Shaping a minibinder against phosphoribosylglycinamide formyltransferase

A phenylalanine sits next to a cysteine on a target helix, with a beta strand running nearby. This is the site on phosphoribosylglycinamide formyltransferase, from a Flavobacteriales bacterium, that a 64-residue minibinder is modelled against. All structures and binding outcomes here are computed, and none has been measured.

Target sequence: MYKNKIAILVSGLGTNAINIIQYFNKNNVANVALVISNKADALAVKKAQNMGVETIVFNNESFKKSGNVLACLKSNSIDFIVLAGFLVKIPNDIIQAYPKKIVNLHPSLLPKYGGKGMYGNHVHRAVIEAKESESGISIHFVNEEYDEGAIIFQAKVSVEKEDSVGMLAERIQQLEHCFFPKVIEQVISKSL

Starting binder: MKVKTYMEDEKTLVIEIGEDEVRFIFDGETLIQEPPNVERIYALFNDNEEGKKGLKEVFKVFLQ

Here is the predicted structure of the unmutated complex.
Amino acid sequence: MYKNKIAILVSGLGTNAINIIQYFNKNNVANVALVISNKADALAVKKAQNMGVETIVFNNESFKKSGNVLACLKSNSIDFIVLAGFLVKIPNDIIQAYPKKIVNLHPSLLPKYGGKGMYGNHVHRAVIEAKESESGISIHFVNEEYDEGAIIFQAKVSVEKEDSVGMLAERIQQLEHCFFPKVIEQVISKSL
Amino acid sequence: MKVKTYMEDEKTLVIEIGEDEVRFIFDGETLIQEPPNVERIYALFNDNEEGKKGLKEVFKVFLQ
Repeated sequence: MYKNKIAILVSGLGTNAINIIQYFNKNNVANVALVISNKADALAVKKAQNMGVETIVFNNESFKKSGNVLACLKSNSIDFIVLAGFLVKIPNDIIQAYPKKIVNLHPSLLPKYGGKGMYGNHVHRAVIEAKESESGISIHFVNEEYDEGAIIFQAKVSVEKEDSVGMLAERIQQLEHCFFPKVIEQVISKSL
Repeated sequence: MKVKTYMEDEKTLVIEIGEDEVRFIFDGETLIQEPPNVERIYALFNDNEEGKKGLKEVFKVFLQ
């Protein structure tokens, strides 16, 4: 019985990465075999190591160099790639090697509040300052352009008049933790 | 508490849980969850076995 091997790419705290590792522990469809970061001091790296998951760091220059990360992914027999708070553009050789096998979560209702510079609390602050009544998450495939792949799933959250950035971020994180690993599992199951 | 999962139409699956209702709407490419009630969503799909089953059925139908 073959299990798909997931690599998670992270740049920071890795709250989604940790949640995904936990979700796929003893899962029949897939397991998290590798965590890759562009930052050696990313908290996600230490947390993944403590959970027994192999970690590898490629600084920004090493990550962007053609063939480097792809060779690592292939040598670890990675079948599926999850971007979870990863801030470096995915090299084209990886995209071409993993068609429809790379997914990202963005904490907005794309196409709104996507693009370069729109990550983490920057998204939530922009939403609040624009006085939006709703926000949410978008889970999408990754292609050559940041945040421009086909959108697989969206979930909505209310934005209240008195919301702080932190309050909205917390509600968004609950959606992320609820849906992201389940969507990943279904996408993997379908592609088999 | 009773959970009912049913197709409202060809593009909408509804999960009713007690007095609560969650909709999953497929527009031909993207599956969209409504309404925007995060506290109920989290509990229904992480702490309730019938809610988990309903969500798996939604995903099986629309994320095929």

Below, residues numbered above 100 belong to the target and the rest to the binder. Initially, the binder's fourth strand pairs with the target strand around Gln154, while its two helices face Cys178, Phe179 and their neighbours. Each mutant is compared with the parent sequence, meaning the best design so far.

Q: Does the Y42L/N46M/Q64N mutant gain or lose affinity for the target relative to the starting binder?

A: It gains a great deal of predicted affinity and becomes the parent sequence. On the first helix, Tyr42 lies against Gln174, His177 and Cys178, whereas the smaller Leu42 keeps only Gln174. Asn46 hydrogen-bonds to Lys182, and Met46 trades that bond for packing on Cys178. The terminal residue stays peripheral, and Pro36 picks up Glu134. Nonpolar side chains may suit the surface around Cys178, but the contacts hardly explain so large a gain, and no swap is tested alone.

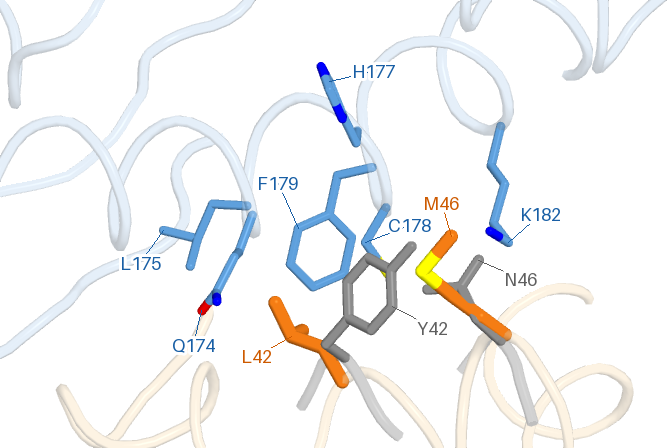
Y42L and N46M near Gln174, His177, Cys178 and Lys182, with old side chains gray, new ones orange and target residues blue. Only one of the repeated predictions is pictured each time, with dashes for its possible hydrogen bonds; the text counts only contacts that most of the models share.

Q: Suppose E34S/L55V/L63F is introduced. What happens to binding?

A: It probably weakens sharply, so the parent sequence stays. Glu34 on the fourth strand forms a salt bridge with Lys156, which serine cannot make. Leu55 on the second helix touches Phe179 and Lys182, and valine may fall short of them. Phenylalanine could crowd the spot where Leu63, in the tail, meets Ile152 and Gln186. The mutant has no reliable modelled placement, so these reasons are inferences from the old contacts.

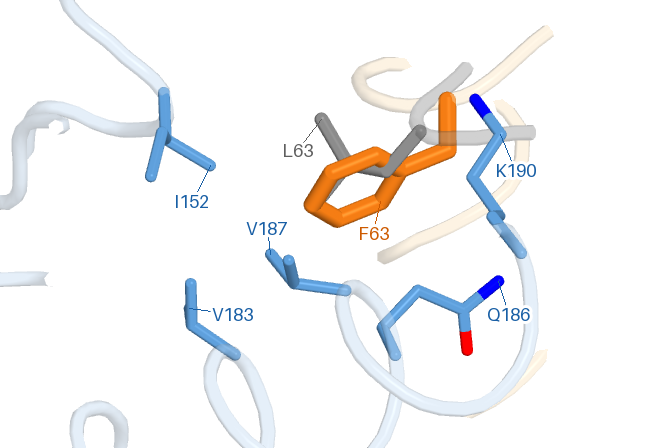
L63F with Ile152, Val183, Gln186, Val187 and Lys190.

Q: Would T30N/F59Y be a gain or a loss for binding?

A: A large predicted loss, and neither swap is kept. Thr30 on the fourth strand packs against Ile151 and hydrogen-bonds to its backbone. Phe59 on the second helix nestles among Phe153, Lys182, Val183 and Gln186. No dependable complex emerges, perhaps because asparagine lacks threonine's strand-favoring branch, or because tyrosine puts a hydroxyl into a largely nonpolar pocket.

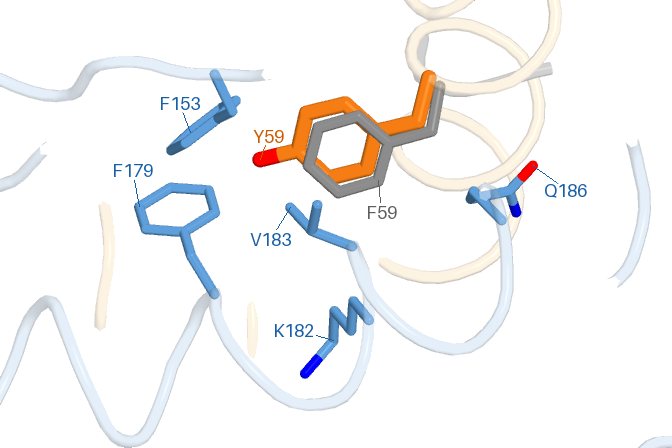
F59Y among Phe153, Phe179, Lys182, Val183 and Gln186.

Q: Does P36V/L42F raise or lower affinity compared with the parent sequence?

A: It lowers the predicted affinity, and the parent sequence stands. Pro36, in the loop after the fourth strand, rests on Glu134, Lys156, Val157 and Ser158, with a backbone hydrogen bond to Ser158. Val36 only grazes Lys156 and Val157. Nearby, Ile32 takes up packing on Lys156 as Glu34 gives it up. Phe42 touches Gln174 just as leucine does, so the loop is the likelier culprit, with proline's rigid ring perhaps holding it in place.

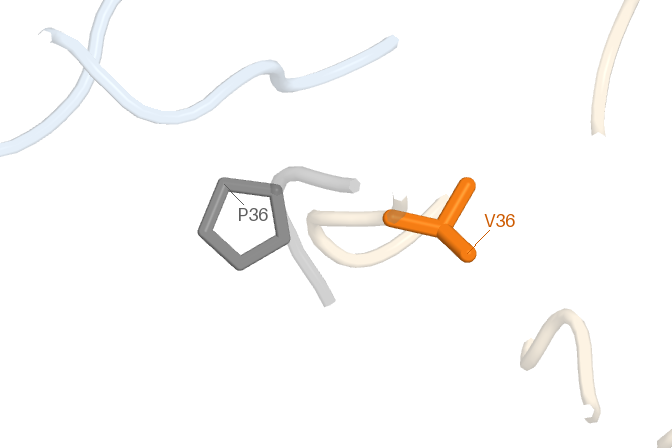
P36V, with the old binder laid onto the new pose.

Q: If the binder carries F45P/N64F, how does its binding change?

A: It is expected to fall steeply, and both swaps are dropped. Phe45 on the first helix only brushes Cys178 and Lys182, as terminal Asn64 does Gln186 and Lys190. Such light contacts do not explain why the mutant finds no convincing placement. Proline lacks a backbone amide hydrogen, however, and may disrupt the helix.

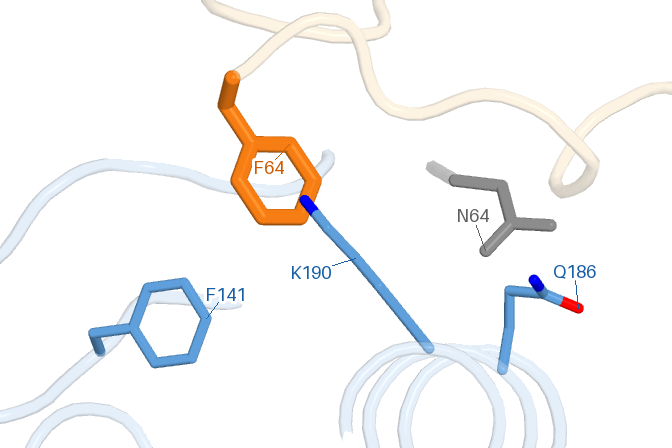
N64F near Phe141, Gln186 and Lys190, with the mutant laid onto the parent's pose.

Q: Is E39S/L42F/F45H a gain or a loss?

A: A heavy loss in the prediction, leaving the parent sequence unchanged. All three swaps lie on the first helix, where Glu39 has no lasting target contact and Leu42 meets Gln174. The new contacts cannot be read with confidence. Phe42 also appears in the milder P36V/L42F loss, which hints that the polar His45 or Ser39 adds damage here.

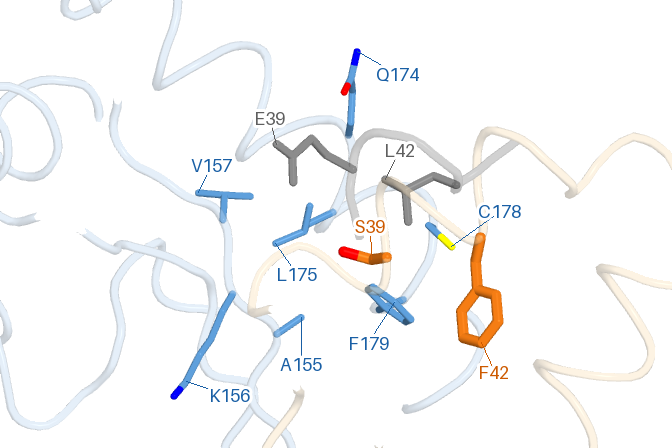
L42F and E39S near Lys156, Gln174, Leu175, Cys178 and Phe179, with the mutant laid onto the parent's pose.

Q: Does the F45Q/L55M mutant gain or lose affinity?

A: It loses much of its predicted affinity and is set aside. Glutamine replaces the ring near Cys178 with a polar amide, while methionine puts a more flexible chain where Leu55 meets Phe179 and Lys182. The model offers no trustworthy arrangement. Phe45 may matter more than its faint contacts suggest, though Met55 could equally be responsible.

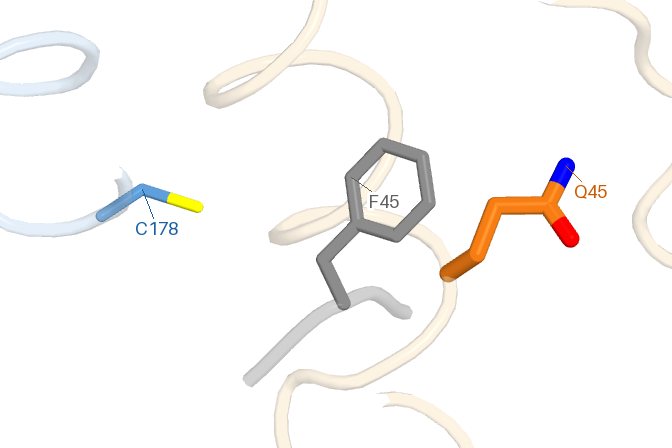
F45Q beside Cys178, with the mutant laid onto the parent's pose.

Q: Suppose the swaps are E39D/L42E/L55M. What becomes of binding?

A: It probably becomes far weaker, so the parent sequence remains. Asp39 shortens a side chain with no regular target partner, and Met55 again replaces the leucine against Phe179. Glu42 brings a charge to where leucine packs on Gln174, which could be costly if it is shielded from water. With no settled complex, the blame cannot be divided.

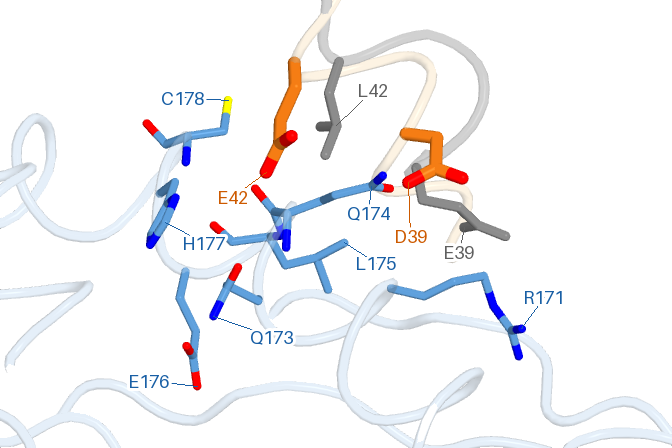
L42E and E39D near Arg171, Gln174, Leu175 and Cys178, with the mutant laid onto the parent's pose.

Q: Would E29W/L31M help or hurt binding?

A: It is predicted to hurt badly and is not carried forward. Glu29, in the loop before the fourth strand, just skims Ala150 and Ile151. Leu31 pairs its backbone with Ile152 and Gln154 and lays its side chain on Phe153. Methionine could make the same backbone bonds, so the lack of a credible placement may reflect poorer side-chain fit or tryptophan's bulk.

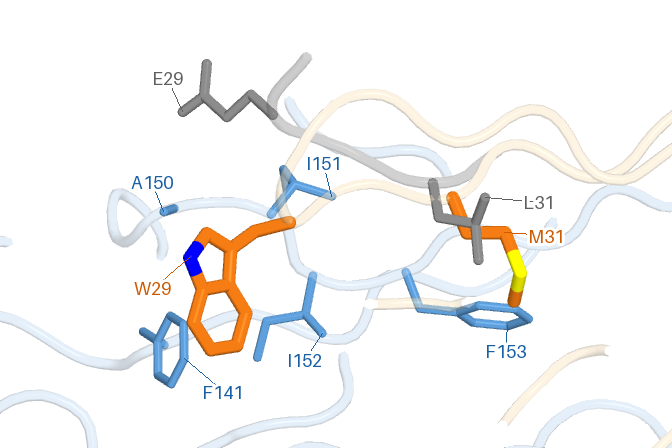
L31M and E29W with Phe141, Ala150, Ile151, Ile152 and Phe153.

Q: Does affinity rise or fall with F24Y/L31F/F59Y?

A: The computed affinity falls a long way, and the parent sequence holds. Phe24 on the third strand, Leu31 and Phe59 all press on Phe153, and Phe24 also reaches Phe179. Adding hydroxyls and a larger ring may overfill this hydrophobic cluster, although the mutant's placement is too uncertain to show it. Both mutants with Tyr59 fare poorly, but each carries other swaps.

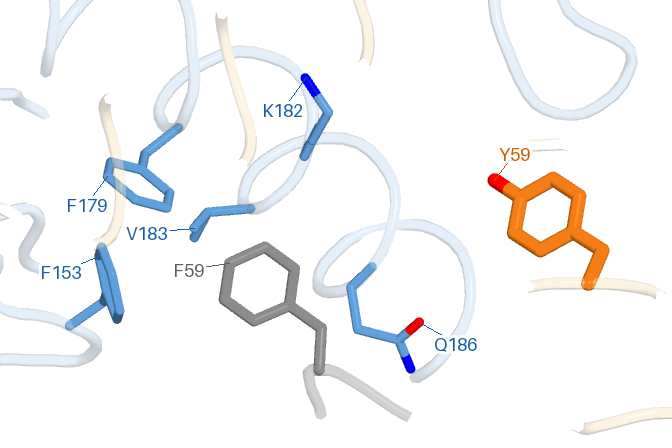
F59Y near Phe153, Phe179, Lys182, Val183 and Gln186, with the mutant laid onto the parent's pose.

Q: What happens to binding if E34W/V38M/L63Q is introduced?

A: It likely weakens greatly, and the swaps are discarded. Tryptophan cannot replace Glu34's salt bridge to Lys156. Methionine lengthens the loop residue Val38, which touches Leu175, and glutamine makes Leu63 polar beside Ile152. No firm complex is modelled. As with E34S/L55V/L63F, the loss of the salt bridge or of Leu63 is a plausible cause.

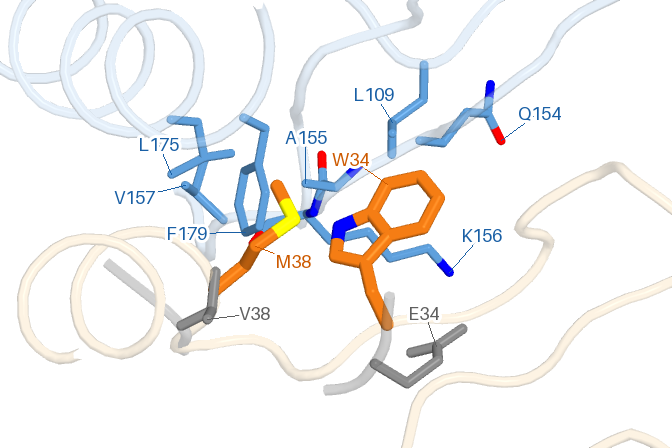
E34W and V38M near Lys156, Val157, Leu175 and Phe179, with the mutant laid onto the parent's pose.

Q: Would F45D/K60S be a gain or a loss?

A: A large computed loss, so the parent sequence is retained. Yet Asp45 packs on Cys178 and forms a salt bridge with Lys182, both of which Phe45 only brushes. Ser60 on the second helix grazes Gln186, as lysine does. Met46 loses Cys178, while Phe59 gains Phe179. An exposed salt bridge may be poor compensation for an aromatic ring, especially as aspartate is a weak helix former.

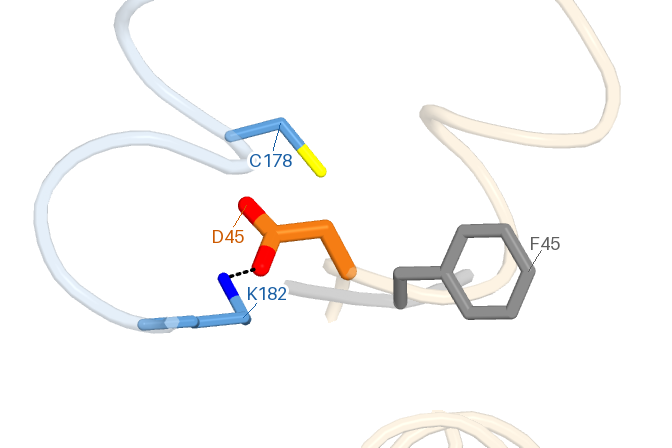
F45D with Cys178 and Lys182.

Q: Does the N37L/K56M mutant gain or lose affinity?

A: It gains predicted affinity and becomes the new parent sequence. The loop residue Asn37 scarcely reaches Lys156, whereas Leu37 makes a backbone hydrogen bond with it and packs on Leu175 and Phe179. On the second helix, Lys56 has no stable target contact, but Met56 lies against Lys182. Met46 adds His177 and Phe59 adds Phe179. In exchange, Val38 leaves Leu175, Phe24 leaves Phe179 and Pro36 loses its hydrogen bond to Ser158. Covering nonpolar surface and removing a positive charge near Lys182 could both help, and their shares are unknown.

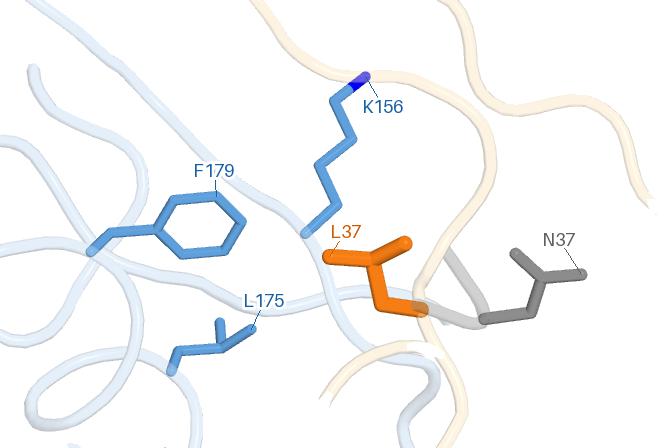
N37L with Lys156, Leu175 and Phe179.

Q: Suppose P36Y/L42Y/N64E is introduced into this parent sequence. What happens to binding?

A: It probably drops sharply, and none of the swaps is adopted. Leu42 now fits against Gln174, Leu175, Cys178 and Phe179, where restoring tyrosine may cause crowding. Tyr36 removes the proline lying along Lys156 to Ser158, and Glu64 changes a marginal contact near Lys190. The mutant cannot be placed reliably, so the cause stays open.

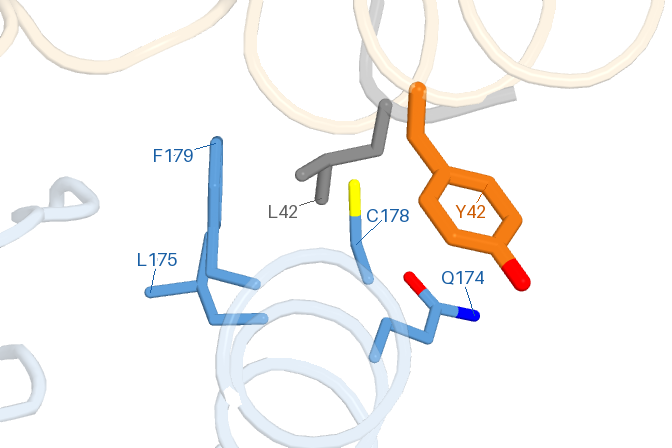
L42Y with Gln174, Leu175, Cys178 and Phe179.

Q: Is E29V/F45L a gain or a loss for binding?

A: A severe predicted loss, and the parent sequence stays. Glu29 hardly meets Ile151, but Phe45 now sits against Cys178 and Phe179. No dependable complex is found even though leucine is nonpolar, suggesting that the ring's size or shape matters. Valine could also be disturbing the loop at 29.

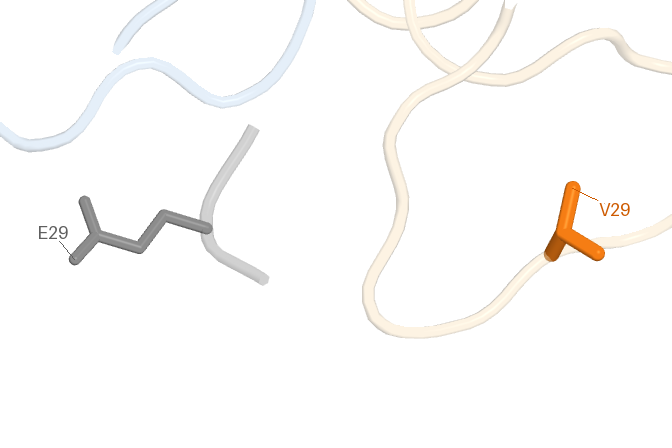
E29V, with the mutant laid onto the parent's pose.

The best design overall carries N37L/Y42L/N46M/K56M/Q64N. It is predicted to bind far better than the starting binder, with a confidently modelled interface.

Final binder: MKVKTYMEDEKTLVIEIGEDEVRFIFDGETLIQEPPLVERILALFMDNEEGKKGLMEVFKVFLN

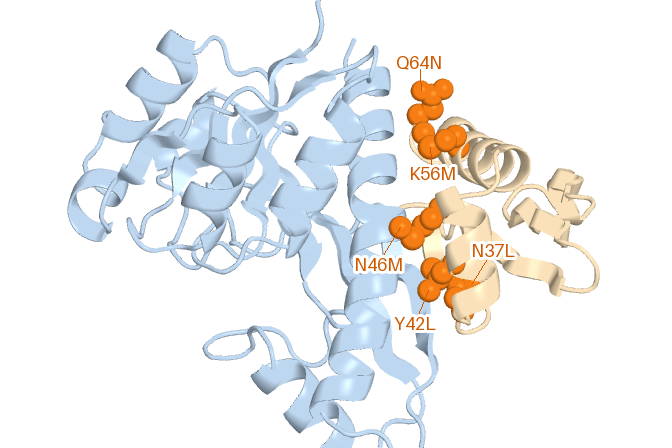
The whole final complex, with the target pale blue, the binder pale orange and side chains that differ from the start as orange spheres.

For this target, the predictions favor a binder that pairs with its strand and covers the adjoining helix with nonpolar side chains. Along the strand, Thr30, Leu31 and Gln33 hydrogen-bond to the backbone from Ile151 to Lys156. An acid at 34 meets Lys156, despite lying near Glu134, and proline suits 36. Phe24, Leu31 and Phe59 gather on Phe153, with Leu63 against Ile152 and Val183. On the helix, the favored set is leucine at 37, 42 and 55 and phenylalanine at 45 and 59 around Phe179, with methionine at 46 by Cys178 and at 56 by Lys182.

The predictions disfavor mutants that replace Phe45 or Pro36, remove the acid at 34, put an aromatic ring or an acid at 42, or add hydroxyls and bulk around Phe153. Since every swap is tested alongside others, these preferences are inferred from combinations.